Researcher: The target is fumonisin B1 esterase, possibly just one domain of it: MNCQFVLIATFCLAGCSGPKEPERVLVQTQSGPVAGVVDQDIFAFKGIPYAAAPWTKNRDGKTFGPDCGDTPDCLTLNVWAPAGKTGAQVVVSDRGNASDIDKIAAGHLKRGHVFVSINTRSLSRHADEQAAINWISANIAEFGGDPHHMTDE

The starting minibinder is: QPSEPIKKTVKVRNLKTGEEKDLTVTVTTDPDGDVVISGDGLDPDSPYELTVDLILQNKDGTVYDRIIIIINRPANFTVRFSFDDVTVLN

Predicted starting complex, target first:
């Protein structure tokens, strides 16, 4: 929208601000706060570190973290949760940041599940998976998941 | 720079029962530019979803106009968040 600046406040009432971000949803984790994105009835949190030191400033969960090589900067996970649910079954996937992961997550969300996709290093996959599972067990309740009902995809 | 406290009415939803009500919260900005939302009157045994209609603008002009906050242990609660260089326009 092309706002005509400051001519008459009545014409610029709602549309003269800068670009608008999608709605955000804030969750406090044991590692620190994360700001996800709201898309209709879906909360999505991307690029959450599961093996990093805690943080105090809000981490932006809008975009995926890097794909894994063999360095630990890729040890992130993504969470999709149905809005307004608690105690949901948790489905954990090792698909990482696959190009169709948002579509896959949507399928699980239609069933009322929290979907988590983890990134692991190929040479450390088992250890990275265990670290991710430990993080999910400790934190997924904050996203509306039931840590006692976790299944593999 | 700290701002004067603002009272806002926000919609809260009890995530165990589905009940919704209005809650008055206090919104401030601390010296580091963080937005601080505090309140009381929620059932401490229930998780809540708060819908806060705030207008936040960062220095490049980007606007955030609705923030959802999930609070899992809500008795006397304080929630702190920031997006870099954000001003509360409210």
């Amino acid at each position: 929208m092309n706002c005509q600046f400051v001519l008459i406040a009545t014409f610029c009432l709602a549309g003269c601000s800068g670009p608008k971000e999608p709605e955000r949803v804030l969750v406090q984790t044991q590692s620190g706060p994360v700001a996800g994105v709201v898309d209709q009835d879906i909360f999505a949190f991307k690029g959450i570190p599961y093996a990093a030191a805690p943080w105090t400033k809000n981490r932006d969960g809008k975009t995926f973290g890097p794909d894994c090589g063999d360095t630990p900067d890729c040890l992130t996970l993504n969470v999709w949760a149905p809005a307004g649910k608690t105690g949901a079954q948790v489905v954990v996937s090792d698909r990482g940041n696959a190009s169709d992961i948002d579509k896959i997550a949507a399928g699980h969300l239609k069933r009322g599940h929290v979907f988590v996709s983890i990134n692991t290093r190929s040479l450390s996959r088992h250890a990275d998976e265990q670290a991710a599972i430990n993080w999910i067990s400790a934190n997924i309740a904050e996203f509306g998941g039931d840590p006692h009902h976790m299944t593999d995809e | 720079q700290p701002s004067e406290p603002i009272k806002k009415t926000v919609k809260v939803r009890n995530l165990k029962t589905g009940e919704e009500k209005d809650l008055t919260v206090t919104v401030t900005t601390d010296p580091d530019g963080d937005v601080v939302i505090s309140g009381d009157g929620l059932d401490p045994d229930s998780p809540y979803e708060l819908t806060v209609d705030l207008i936040l603008q960062n220095k490049d002009g980007t606007v955030y106009d609705r923030i959802i906050i999930i609070i899992n242990r809500p008795a006397n609660f304080t929630v702190r968040f920031s997006f870099d260089d954000v001003t509360v326009l409210n």

Modeller: All structures and binding changes here are computed predictions, not measurements.

Researcher: In the first round, do R13L, L15H and F81M leave the binder's predicted affinity intact?

Modeller: No, it drops sharply, so the start remains the running best. The binder's Leu15 originally rests against target Gly84, its Arg13 grazes that residue, and its Phe81 meets target Leu26. The variant has no reliable modelled placement, so the loss can't be traced to one swap.

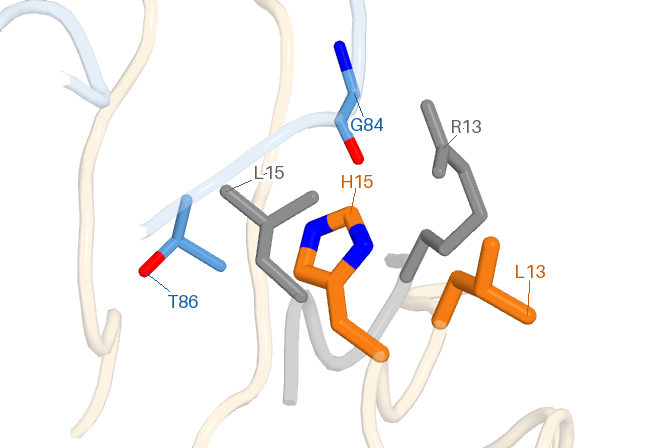
L15H and R13L are overlaid on the earlier pose near target Gly84 and Thr86, with old side chains gray, new ones orange and target residues blue. In every panel, a dashed line is a polar contact in that particular model; the discussion ignores those that don't recur across predictions.

Researcher: How should the variant with R66K, I67F and R80T rank against the running best?

Modeller: Above it in predicted binding, and all three carry forward. On the binder's main contact strand, Phe67 leans on target Arg24, whereas isoleucine met Leu26. Lys66 only brushes target Glu23 and Arg24, where arginine lay against Glu23, and Thr80 newly grazes target Asn58. An aromatic ring can pair well with arginine, but no swap is isolated.

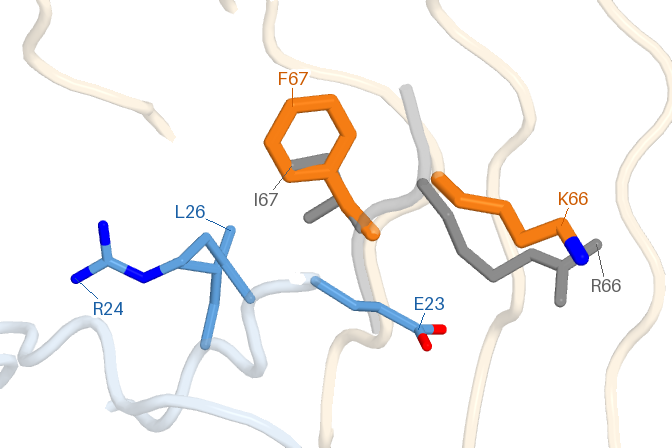
R66K and I67F appear with target Glu23, Arg24 and Leu26.

Researcher: How does F83K alter the modelled interaction?

Modeller: It is greatly diminished, and the swap is dropped. Neither side chain at this binder loop position holds a steady target contact here. The pose shifts, and binder Arg73 gains a salt bridge to target Glu142. The contacts don't explain the loss.

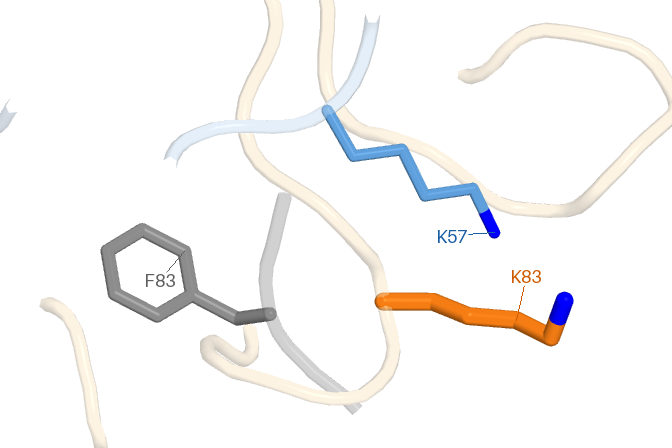
F83K is shown near target Lys57, with the old binder overlaid on the new pose.

Researcher: Is predicted binding preserved with I70L?

Modeller: Preserved and improved, making this the running best. Leu70 keeps the binder strand's backbone hydrogen bonding with target Leu26, and reaches target Val25 and Phe43 as well as Val27. Leucine branches farther from the backbone than isoleucine, which may suit this hydrophobic patch. Binder Glu49 also gains a hydrogen bond to target Gly84's backbone, while binder Asn72 trades its bond to target Glu142 for contact with Ala141.

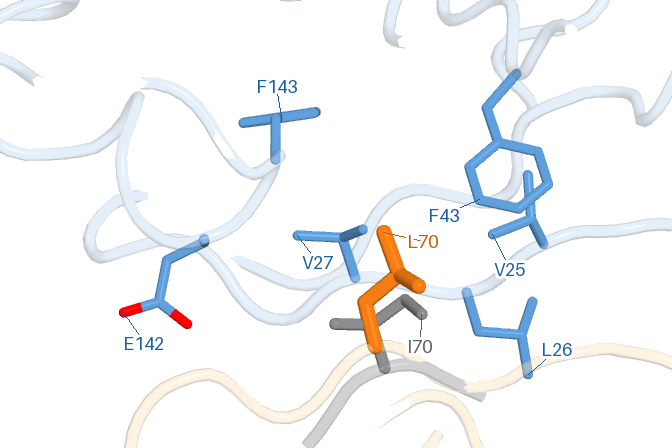
I70L appears with target Val25, Leu26, Val27 and Phe43.

Researcher: Suppose F81Y were introduced. What would happen to binding?

Modeller: Probably little change in the prediction, so Phe81 stays. Either ring on this binder strand lies against target Leu26, Gln28 and Pro33, and the added hydroxyl finds no evident partner.

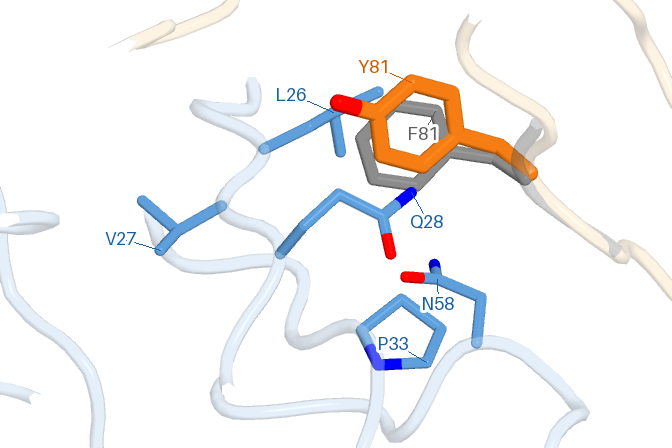
F81Y is overlaid on the new pose with target Leu26, Gln28 and Pro33.

Researcher: Do P47Q, F81D and S82T leave the computed affinity intact?

Modeller: No, it drops, and none is kept. The pose shifts. Binder Gln47 hydrogen-bonds to target Thr86, which proline simply touched, and to Ala141's backbone. Binder Thr82 keeps serine's contact with target Lys57 and adds a bond to Asn58's backbone. But Asp81 abandons the ring's partners and only skims target Asn58. Losing that nonpolar contact may outweigh the new bonds, though the swaps can't be separated.

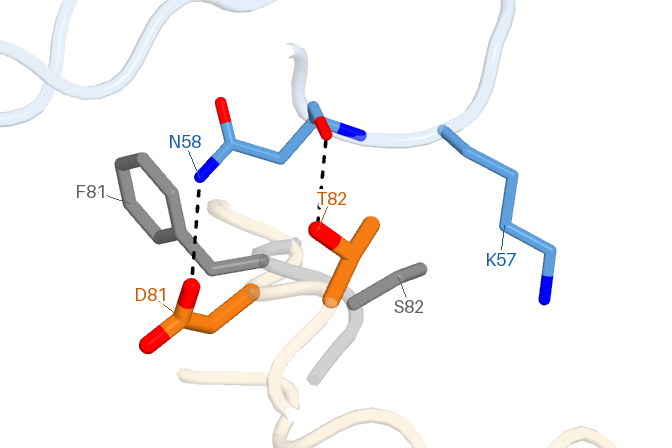
S82T and F81D are overlaid on the new pose near target Lys57 and Asn58.

Researcher: Where should F81V rank against the running best?

Modeller: Level with it in predicted binding, so it isn't adopted. Valine keeps target Leu26 but gives up Gln28 and Pro33, while binder Phe83 settles against target Arg24 and Ala35. A ring seems optional at 81, and nonpolar contact with Leu26 may be enough.

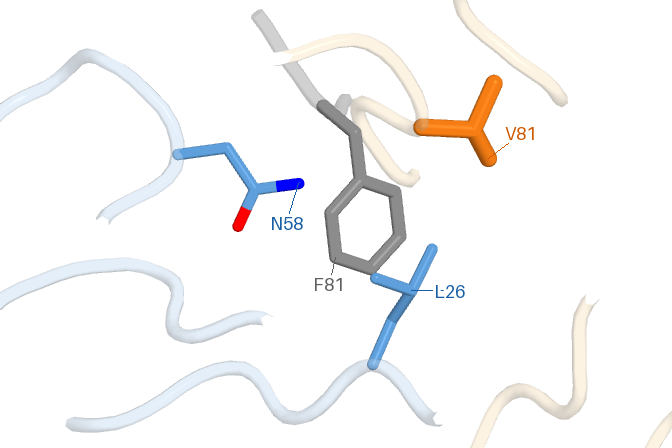
F81V is overlaid on the new pose with target Leu26 and Asn58.

Researcher: What does L70R do to the modelled interaction?

Modeller: It leaves it essentially unaltered, and Leu70 stays. Arginine keeps the backbone pairing with target Leu26 but leaves Val25, Val27 and Phe43. It instead lies against target Phe143 and hydrogen-bonds to the backbones of Lys85 and Glu142. Its long, flexible chain apparently reaches enough new partners to compensate.

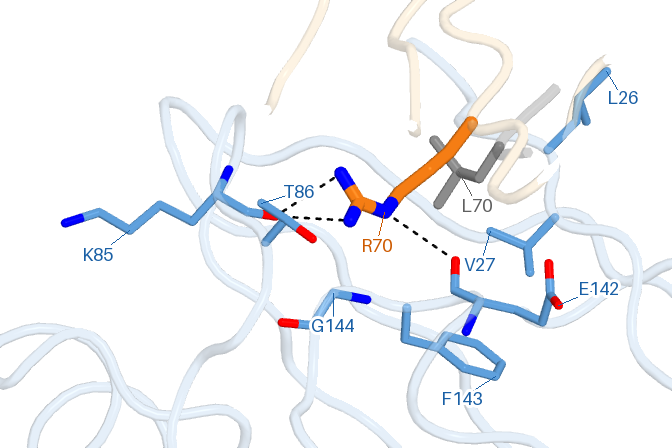
L70R appears with target Leu26, Lys85, Glu142 and Phe143.

Researcher: Is predicted binding preserved with K66S?

Modeller: Yes, essentially, with no gain to carry forward. Lysine and serine both make only glancing contact with target Glu23 and Arg24, so length and charge seem to matter little at this spot on the binder.

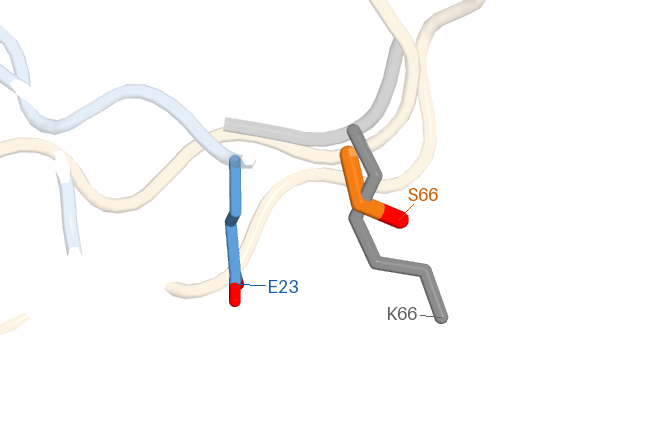
K66S appears beside target Glu23.

Researcher: Suppose E49S, I68D and F81N went in together. What would happen?

Modeller: Predicted binding would weaken greatly, so they are set aside. Binder Ser49 loses glutamate's contact with target Phe43 and its bond to Gly84's backbone. Binder Asp68 retains the backbone pairing with target Arg24 and Leu26 and still touches Val25, but loses Phe43 and brings negative charge close to Glu23. Binder Asn81 loses the ring's contacts, including target Leu26. Any of these could contribute.

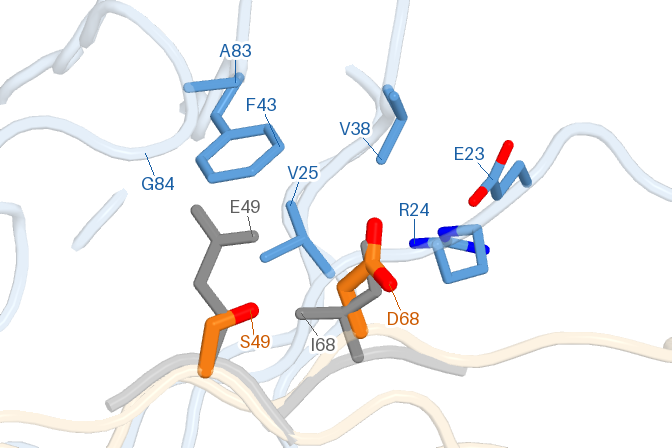
I68D and E49S appear with target Glu23, Val25, Phe43 and Gly84.

Researcher: Does I68V leave the predicted affinity intact?

Modeller: Yes, it is about the same, and Ile68 stays. Valine preserves the backbone bonds to target Arg24 and Leu26, still meets Val25 and Phe43, and adds Val38. Both residues are hydrophobic and favor strands, which probably makes them interchangeable here.

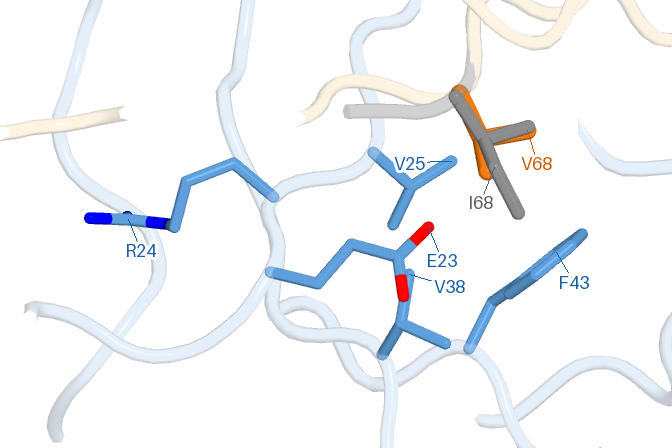
I68V is overlaid on the new pose with target Val25, Val38 and Phe43.

Researcher: How should L70Y rank against the running best?

Modeller: Far below it in predicted binding, so leucine remains. Tyrosine touches target Phe43 and bonds to Gly84's backbone, but the pose shifts and it loses Val25, Val27 and the backbone pairing with Leu26. The rigid ring probably can't fit leucine's space or bend away as arginine does.

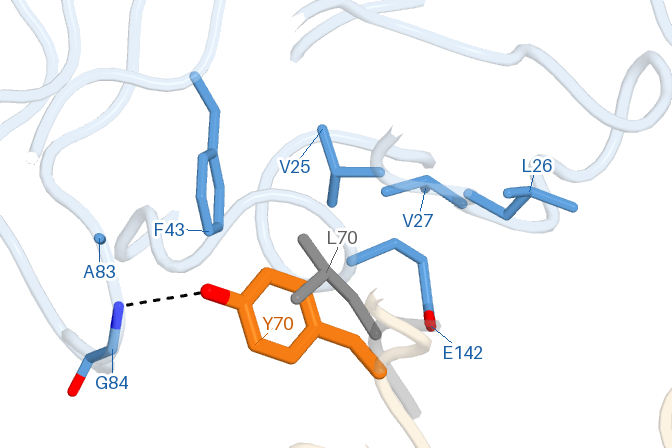
L70Y appears with target Val25, Leu26, Val27, Phe43 and Gly84.

Researcher: How do K66N, R73Y and S82R alter the modelled interaction?

Modeller: They leave it about the same and aren't kept. Binder position 66 still just brushes target Glu23 and Arg24, 73 has no steady partner before or after, and 82 stays against target Lys57. Binder Asp84 gains a salt bridge to that lysine and Asn72 loses target Ala141, with no clear net benefit.

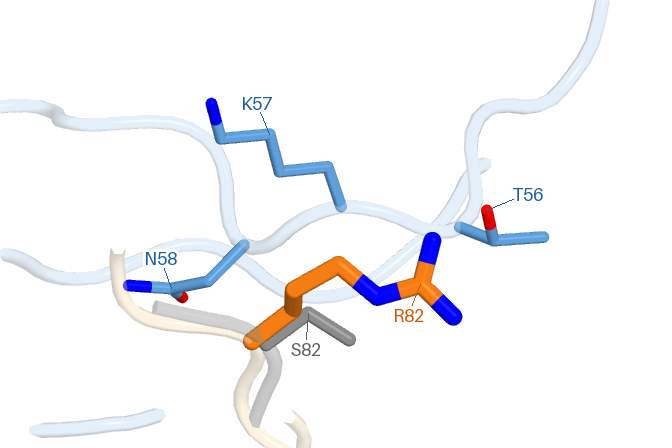
S82R is overlaid on the new pose with target Thr56, Lys57 and Asn58.

Researcher: Is predicted binding preserved with L15Y, S82Y and F83N?

Modeller: No, it's much reduced, and the running best stands. In the binder's loops, Tyr15 keeps leucine's contacts with target Gly84 and Thr86, Tyr82 adds target Thr56 to Lys57, and Asn83 loses a faint touch on target Asn58. Binder Glu49 loses its bond to target Gly84, though Thr62 and Tyr64 gain bonds elsewhere. Replacing Phe83 again accompanies a large loss, but the cause here is uncertain.

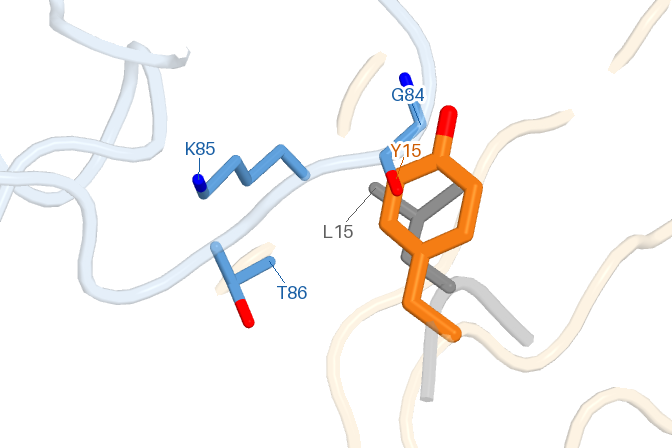
L15Y appears with target Gly84, Lys85 and Thr86.

Researcher: Suppose P74K were introduced. What would happen to binding?

Modeller: It is predicted to improve, and this becomes the running best. Neither residue in this binder loop steadily touches the target. Elsewhere, binder Gly61 pairs backbones with target Gly18, and binder Thr62 meets target Pro19 and hydrogen-bonds to Glu21. Binder Phe67 and Asn72 lose target Arg24 and Ala141, respectively. Removing proline's constraint might let the binder settle differently, but the effect looks indirect.

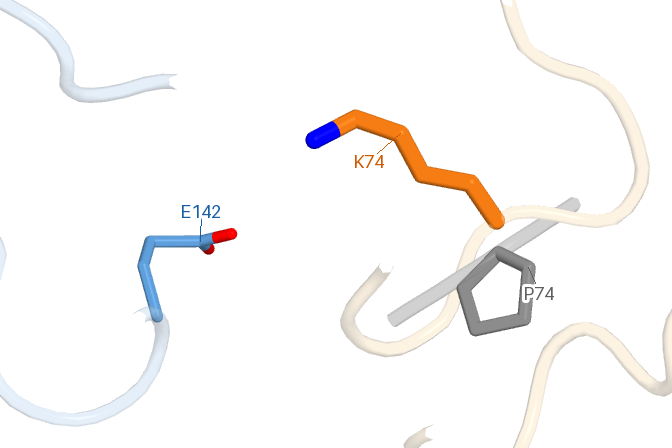
P74K appears with target Glu142.

Researcher: Does L70A leave the predicted affinity intact?

Modeller: No, it falls steeply, so Leu70 stays. Alanine keeps the backbone pairing with target Leu26 but is too short to reach Val25, Val27 or Phe43. The contacts just gained by binder Gly61 and Thr62 vanish too. Backbone pairing alone seems insufficient at this position.

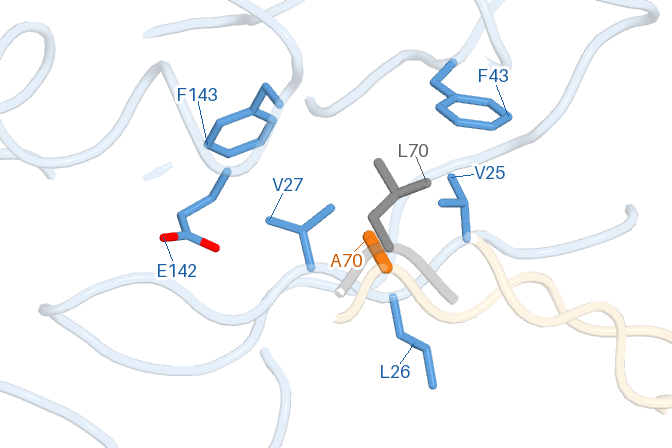
L70A appears with target Val25, Leu26, Val27 and Phe43.

Researcher: Which design is best overall?

Modeller: The one carrying R66K, I67F, R80T, I70L and P74K, which is predicted to bind far better than the start, with a confidently modelled interface.

Its sequence is: QPSEPIKKTVKVRNLKTGEEKDLTVTVTTDPDGDVVISGDGLDPDSPYELTVDLILQNKDGTVYDKFIILINRKANFTVTFSFDDVTVLN

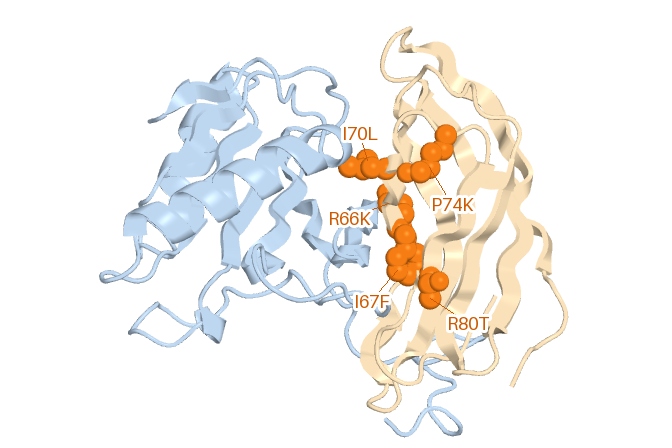
The final complex shows the target in pale blue and the binder in pale orange, with side chains that differ from the start as orange spheres.

Researcher: What does this target want from a binder?

Modeller: The predictions favor backbone pairing along the target's Gly18 to Leu26 stretch, through binder positions 61, 63, 68 and 70, backed by hydrophobic side chains over target Val25, Val27 and Phe43. That means isoleucine or valine at 68 and leucine at 70, where arginine does about as well through other contacts. At 81, phenylalanine, tyrosine or valine can cover target Leu26, while 66 tolerates lysine or serine. The final model also has binder aspartates pairing with target Lys20 and Lys57, though these go untested.

The predictions also favor keeping Phe83 and having lysine rather than proline at 74, for reasons that remain unclear. They argue against alanine or tyrosine at 70 and lysine at 83. Less certainly, since these swaps only come in groups, they disfavor aspartate at 68, near target Glu23, and small polar side chains at 81.